Editing a minibinder against UPF0102 protein MM35RIKEN_05680

The target is UPF0102 protein MM35RIKEN_05680 from Bacillota, or possibly one domain of it: MSRSVGTWGEAQVANYLRQKKFRLVAHSYRCRFGEIDLIAMDGNTLCFVEVKTRSNLSVGLPRDYVTAAKRERIRKTALFYLSEKNLDCPVRFDVAEVYRGADGGVARITYMKNAFEVEAN

The site spans a helix near the target's N-terminus and nearby strands and loops. The starting binder has 87 residues: DLSDFAKQLEFYVKNGYAELASKGPYADLFRYLSDPKIKHSEKTLENMMKLFIYLMVEDKVTDEQIEQFLAKYPKGLAEFERRQAQQ

Computed backbone of the complex, before any changes:
């Protein structure tokens, strides 16, 4: 999947979140630990959102997991963000899947709230 | 097509949101988009989308502008991919 298709998927999720009354906070937040695609408020909960863009040709494939290594990088990046912004609010890790149709448009968005845990077990 | 999309984005950057874009994380992108020698490429399409997401985060675009922008982008990307397949 090309970078421009991935960024398009992030724009689609950003618009989806606006339509769901989330308040967008940041896009492509980076620090030395990693990157978070989107950060948004769902009420009082700060959501760190991973966006996965899939092509229409991938229809019927099993859902991809965010790997354990990727989850750890996201957790570290989110902790750095909270510290940098001096925030102490409820947090959540969400995953959005954007399926690109044959015409290049959006065929489907699947949004998974609380897709993985904040705390380690 | 890509030409209309690029012109529309450049108009927003130049006339409505230049100060915000020039101070944000995409200051170099604003200068790049203002260059009349800009060519349409996958990198240009990606950068235009990144700037538009930045404007969404800053709440500087309307729902109508978002719909128009997102509707035009798939056509531009599909045309770019078609040209690549012919090479």
């Amino acid at each position: 999947m090309s970078r421009s298709v991935g960024t398009w998927g992030e724009a689609q999720v950003a618009n989806y979140l606006r339509q769901k009354k989330f308040r967008l906070v940041a896009h492509s937040y980076r620090c030395r630990f990693g990157e978070i695609d989107l950060i948004a408020m769902d009420g009082n909960t700060l959501c760190f959102v991973e966006v996965k863009t899939r092509s229409n040709l991938s229809v019927g494939l099993p859902r991809d997991y965010v790997t354990a290594a990727k989850r750890e990088r996201i957790r570290k990046t989110a902790l750095f963000y909270l510290s940098e912004k001096n925030l102490d609010c409820p947090v959540r890790f969400d995953v959005a899947e954007v399926y690109r149709g044959a015409d290049g448009g959006v065929a489907r968005i699947t949004y998974m709230k609380n897709a993985f845990e904040v705390e380690a077990n | 097509d890509l030409s209309d999309f690029a012109k529309q984005l450049e108009f927003y950057v130049k006339n409505g949101y230049a100060e915000l874009a020039s101070k944000g994380p995409y200051a170099d992108l604003f200068r790049y988009l203002s260059d009349p020698k800009i060519k349409h490429s996958e990198k240009t399409l990606e950068n235009m989308m990144k700037l538009f997401i930045y404007l969404m985060v800053e709440d500087k675009v309307t729902d109508e502008q978002i719909e128009q922008f997102l509707a035009k982008y798939p056509k531009g990307l599909a045309e770019f991919e078609r040209r690549q397949a012919q090479q």

Binder helices 3 and 4 lie along that target helix. Every structure and outcome here comes from a computer prediction, and none is measured. Each mutant is compared with the parent, the best design so far, and residues are the binder's unless marked as the target's.

1. Is predicted binding worse or better with K50->R, D63->Y and Y73->H? Far worse. Position 50 stays positive, as it is near target R3 in the parent. The other edits remove D63's salt bridge with target R18 and replace Y73, which touches target W8 and hydrogen-bonds to target S4's backbone. The mutant has no reliable placement, so the cause is unresolved.

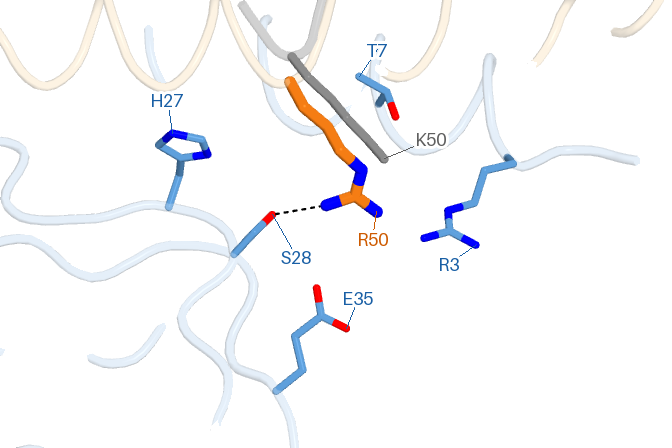
K50->R near target R3, T7 and H27, with the old side chain gray, the new one orange and target residues blue. Each close-up shows one of several predicted models, with close polar atoms joined by dashes; only those that persist from model to model count as bonds in the text.

2. Are Y54->R, E58->L and Y73->F likely to make the binder stickier? No, it is predicted to be far less sticky. Neither Y54 nor E58 steadily touches the target, while F73 lacks tyrosine's hydrogen-bonding hydroxyl. No dependable complex emerges, and no single edit can be blamed.

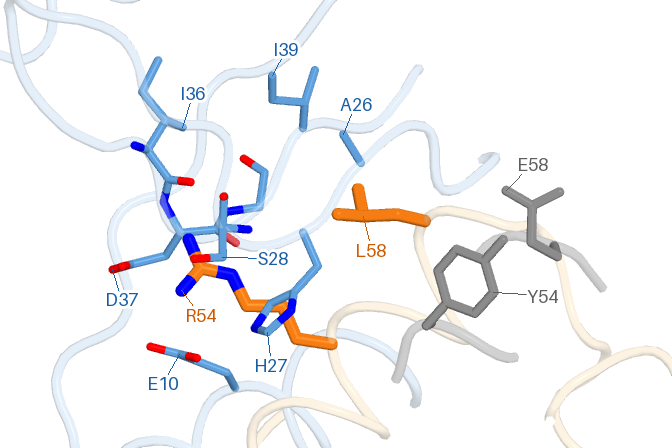
E58->L and Y54->R, laid onto the parent's pose, with target E10, A26 and H27.

3. Should I worry that E46->D, L70->K, Y73->F and L77->Y might wreck binding? Yes, it is predicted to worsen greatly. The shorter D46 may miss E46's salt bridge with target R3, and K70 puts a charge where leucine rests against target Q12 and N15. These are inferences, since the mutant's position is uncertain.

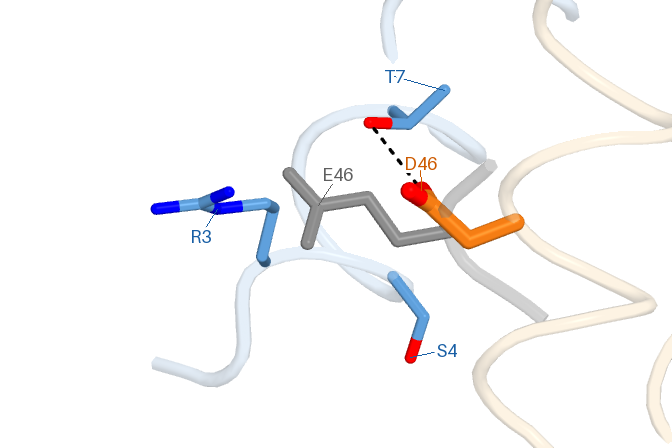
E46->D with target R3, S4 and T7.

4. Is modelled binding worse or better with Y26->I, E42->D, M49->I and P74->T? Far better, and this mutant becomes the parent. On helix 3, D42 keeps the hydrogen bond to target S2 and adds bonds to target S4, backbone included, suggesting that a shorter acid fits here. I49 retains target T7 and A11 but leaves target W8. On helix 4, T74 trades proline's contact with target G104 for a hydrogen bond to that tryptophan. I26 loses a faint contact with target H27. The credit cannot be divided among the edits.

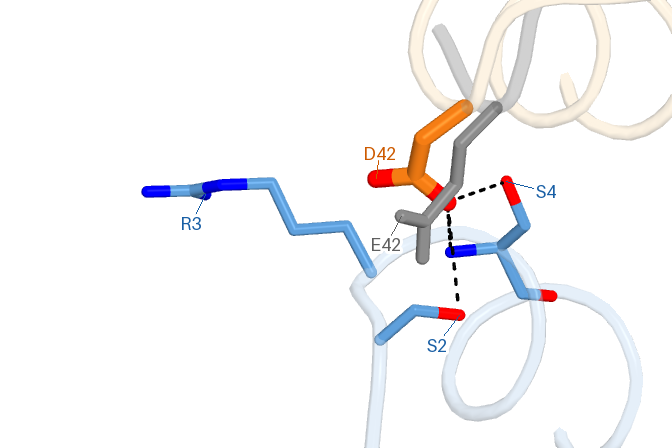
E42->D with target S2, R3 and S4.

5. Are M56->F, V57->A, L77->I and E81->D likely to tighten the binder's grip? No, a far weaker grip is expected. V57 covers target strand residues L24, V25 and A26, whereas the smaller alanine reaches only the first, a plausible cost. F56 and D81 keep their predecessors' partners, and I77 exchanges target V5 for target S4.

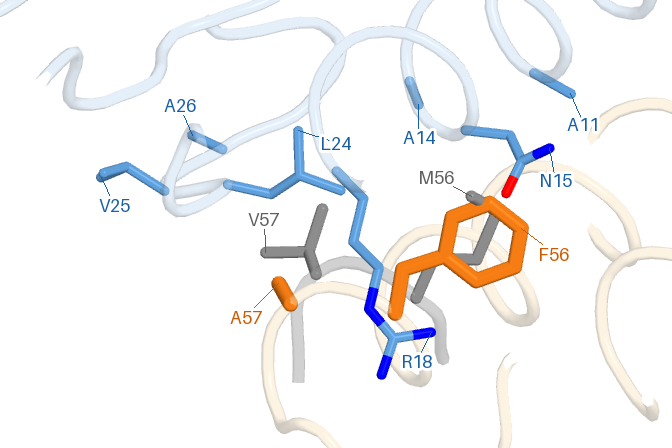
M56->F and V57->A with target A14, N15 and L24 through A26.

6. Might I66->V, E67->M and L77->Q damage binding? Yes, it is predicted to worsen. Polar Q77 only grazes the surface where leucine lies against target V5 and W8. The shorter V66 loses target R18, as does D59, and position 67 has no steady contact either way. Poorer packing along helix 4 may be responsible.

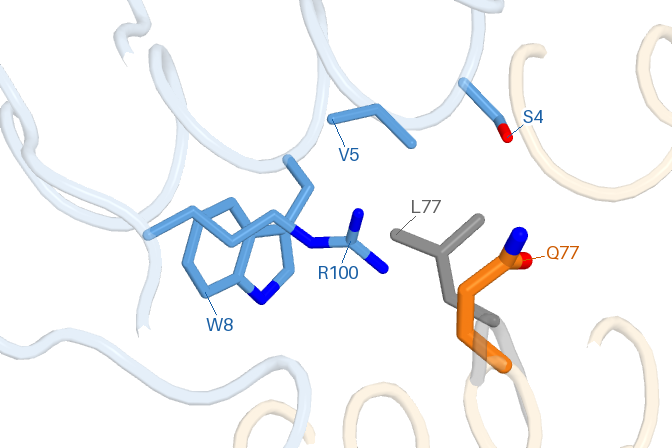
L77->Q with target S4, V5, W8 and R100.

7. Does computed binding fall or rise with D42->S, I49->R and T74->R? It falls steeply, and the binder cannot be placed with confidence. Long, charged arginines may fit poorly where I49 meets target T7 and A11 and where T74 bonds to target W8. Serine may also fail to reproduce D42's hydrogen bonds.

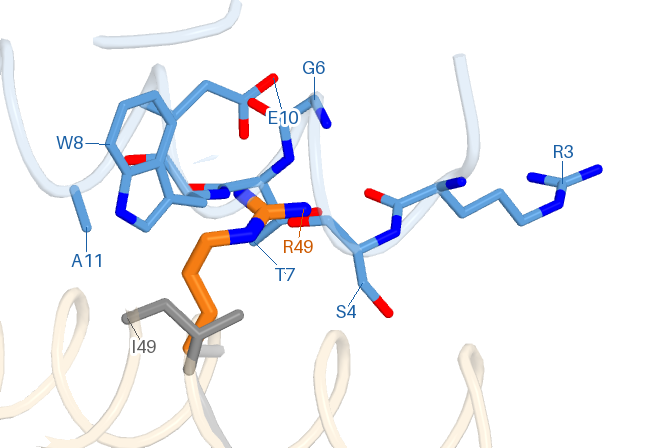
I49->R, laid onto the parent's pose, with target T7, W8 and A11.

8. Should Y12->W, L77->I and A78->V make the binder stickier? Yes, it is predicted to be stickier, and all three carry forward. V78 settles against target loop residue G104, where alanine only brushes target D103, so its added bulk may help. I77 preserves the nonpolar contact with target V5 and W8. Position 12, on helix 1, has no steady partner on the target.

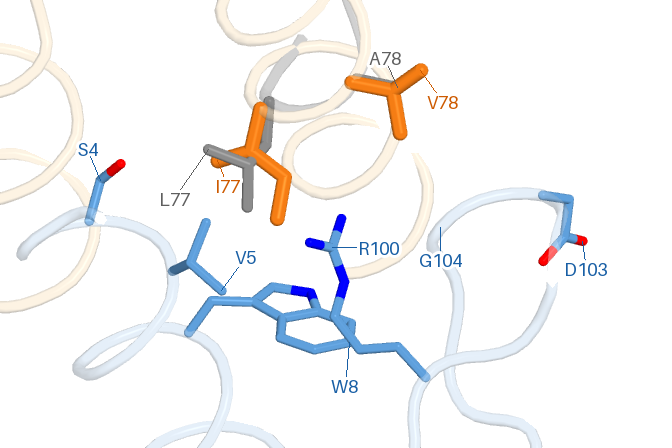
L77->I and A78->V with target V5, W8, D103 and G104.

9. Is there reason to worry about I49->E, K50->E, I66->R and E81->Y? Yes, binding is predicted to suffer badly, with no trustworthy complex. Judging from the parent, E49 brings a charge against target T7 and A11, R66 could repel target R18, and Y81 forfeits the salt bridge with target R100. Any benefit from reversing K50's charge near target R30 is hidden.

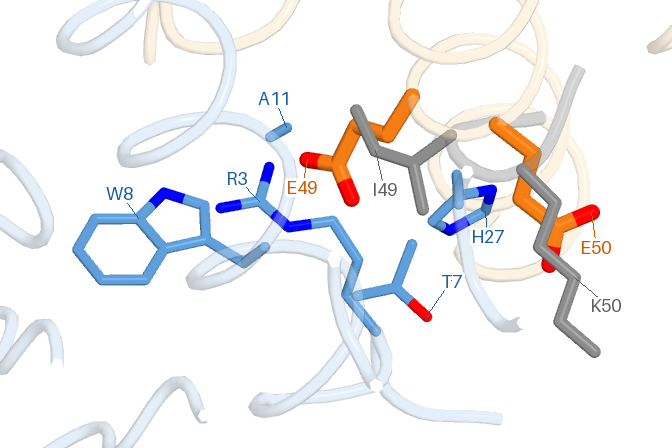
I49->E and K50->E with target R3, T7, W8 and A11.

10. Is predicted binding worse or better with D42->N, I49->L and I53->Y? Far worse. Tyrosine may be too large for I53's place against target E10, A11 and H27, and neutral N42 may hold target S2, R3 and S4 less well. Without a reliable pose, neither idea is confirmed, and L49 may contribute too.

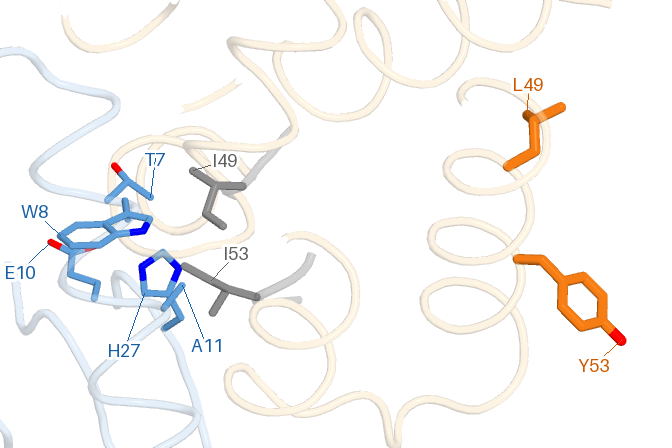
I53->Y and I49->L, laid onto the parent's pose, with target T7, E10, A11 and H27.

11. Are L33->I, K39->E and Y73->F likely to make the binder stickier? Yes, stronger binding is expected, and this mutant is the new parent. Positions 33 and 39 make no steady target contact, and F73 touches target W8 more lightly than tyrosine does. Elsewhere, I49 shifts from target A11 to target W8, while M56 and L70 pick up that alanine. The contacts do not clearly explain the gain.

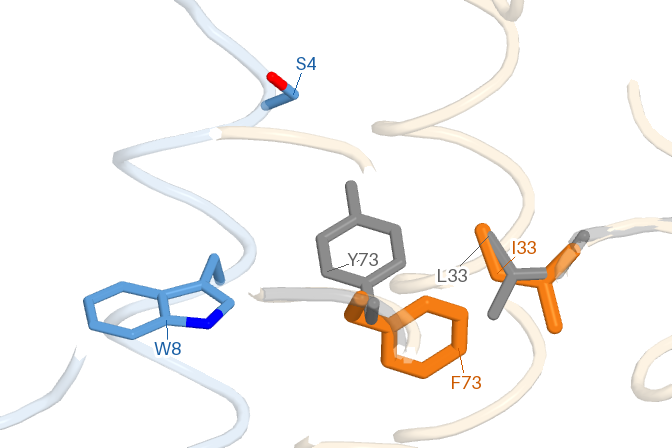
Y73->F and L33->I, shown with target S4 and W8.

12. Should I fear for binding with D59->S, I66->T and L70->M? No, predicted binding is about the same, and the parent stays. Loop residue 59 loses its salt bridge with target R18, but T66 and the backbone of V61 now hydrogen-bond to that arginine, perhaps compensating. M70 keeps target A11 and Q12 while losing target N15.

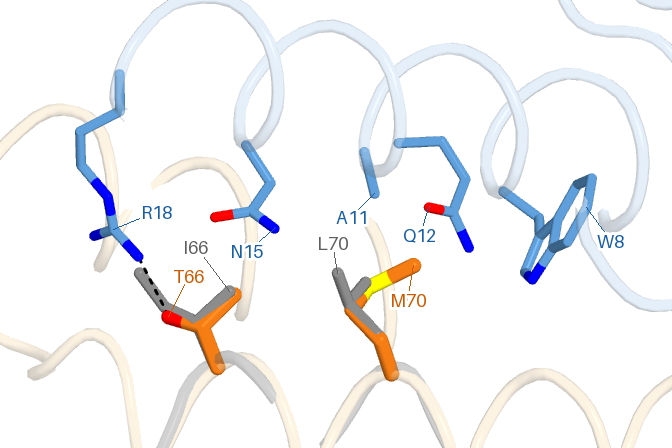
L70->M and I66->T with target A11, Q12, N15 and R18.

13. Is modelled binding worse or better with E46->L, V57->Y, F73->V and F80->N? Worse. L46 still touches target R3 but cannot form the salt bridge, which may outweigh Y57's new contact with target H27 and hydrogen bond to target A26's backbone. Position 73 still skims target W8, and N80 loses a slight touch on target S2.

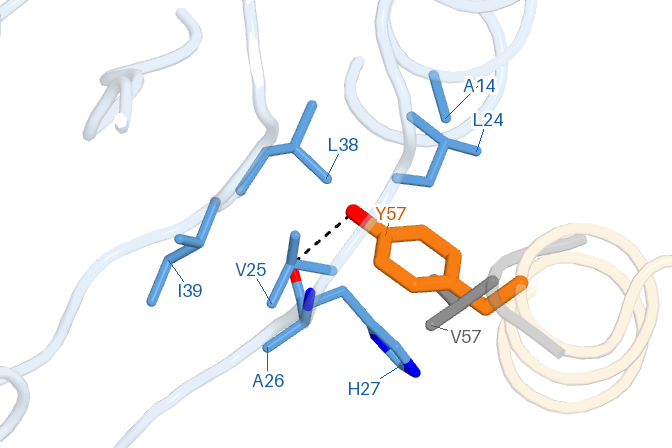
V57->Y with target L24, V25, A26 and H27.

14. Are M56->I, I66->F, F73->Y and T74->V likely to strengthen binding? No, it is predicted to be far weaker. I56 loses methionine's packing against target A11 and A14, and both F66 and D59 lose target R18. V74 touches target W8 but lacks a hydroxyl to bond with it. Y73 gains a hydrogen bond to target S4, apparently too little to compensate.

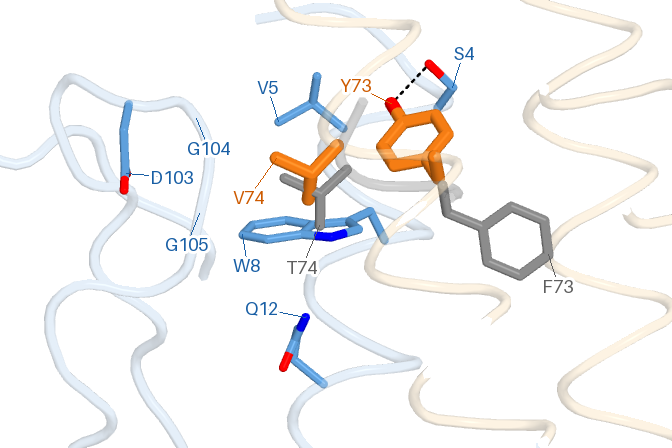
T74->V and F73->Y with target S4, W8, G104 and G105.

15. Could R31->A, K72->L and F80->L hurt binding? Yes, it is predicted to worsen. Positions 31 and 72 have no steady target contact, and position 80 is marginal before and after. D59's salt bridge with target R18 disappears, but the edited residues' own contacts do not explain the decline.

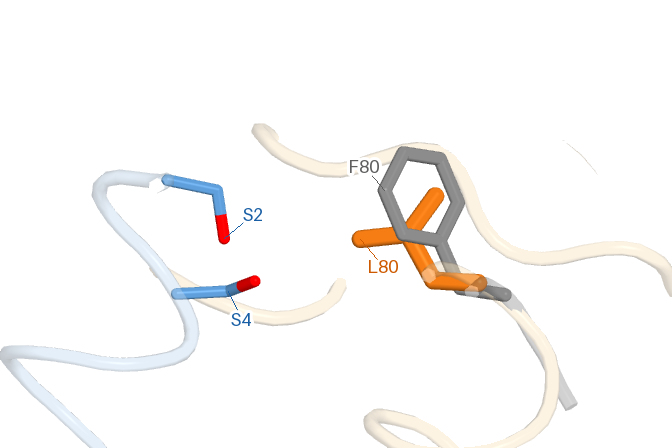
F80->L with target S2 and S4.

16. Is computed binding worse or better with L45->M, L70->A, F73->W and V78->I? Far worse. L70 spans target A11, Q12 and N15, whereas alanine scarcely reaches target Q12, so a gap at the interface is a likely cause. Positions 45 and 73 remain light contacts, and I78 sits more firmly against target D103 and G104.

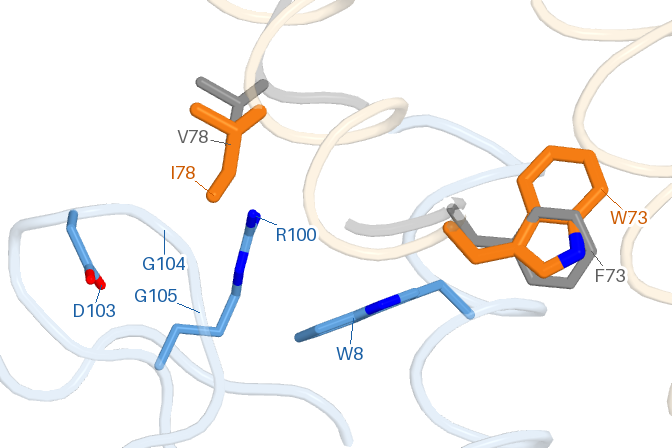
V78->I and F73->W with target W8, R100, D103 and G104.

The best design overall is mutant 11, predicted to bind far better than the start. It carries Y12->W, Y26->I, L33->I, K39->E, E42->D, M49->I, Y73->F, P74->T, L77->I and A78->V.

Its sequence is: DLSDFAKQLEFWVKNGYAELASKGPIADLFRYISDPKIEHSDKTLENMIKLFIYLMVEDKVTDEQIEQFLAKFTKGIVEFERRQAQQ

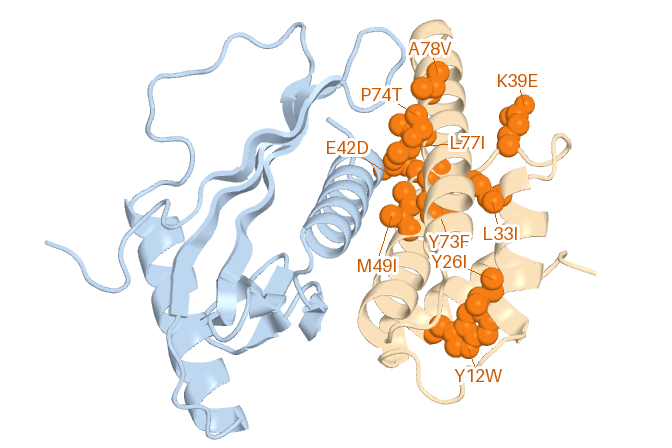
The final complex, with the target pale blue, the binder pale orange and side chains that differ from the start as orange spheres.

The predictions favor medium-sized nonpolar side chains along the target helix: I49 at target T7 and W8; I53, M56 and L70 around target A11; I66 at target N15 and R18; and I77 at target V5 and W8. V57 extends this surface onto the target strand. Among polar contacts, they favor a short acid at 42 for target S2 through S4, a small hydroxyl-bearing residue at 74 for target W8, and acids facing the arginines: E46 for target R3, E81 for target R100, and D59 and D63 for target R18, where hydrogen bonds may partly substitute. Position 73 does not appear to need tyrosine's hydroxyl.

Because the edits come in groups, each preference is an inference. With that caution, the predictions favor avoiding charges at 49, 66, 70 and 74, alanine at 57 or 70, a bulky ring at 53, glutamine at 77, and the removal of a salt bridge with nothing to replace it.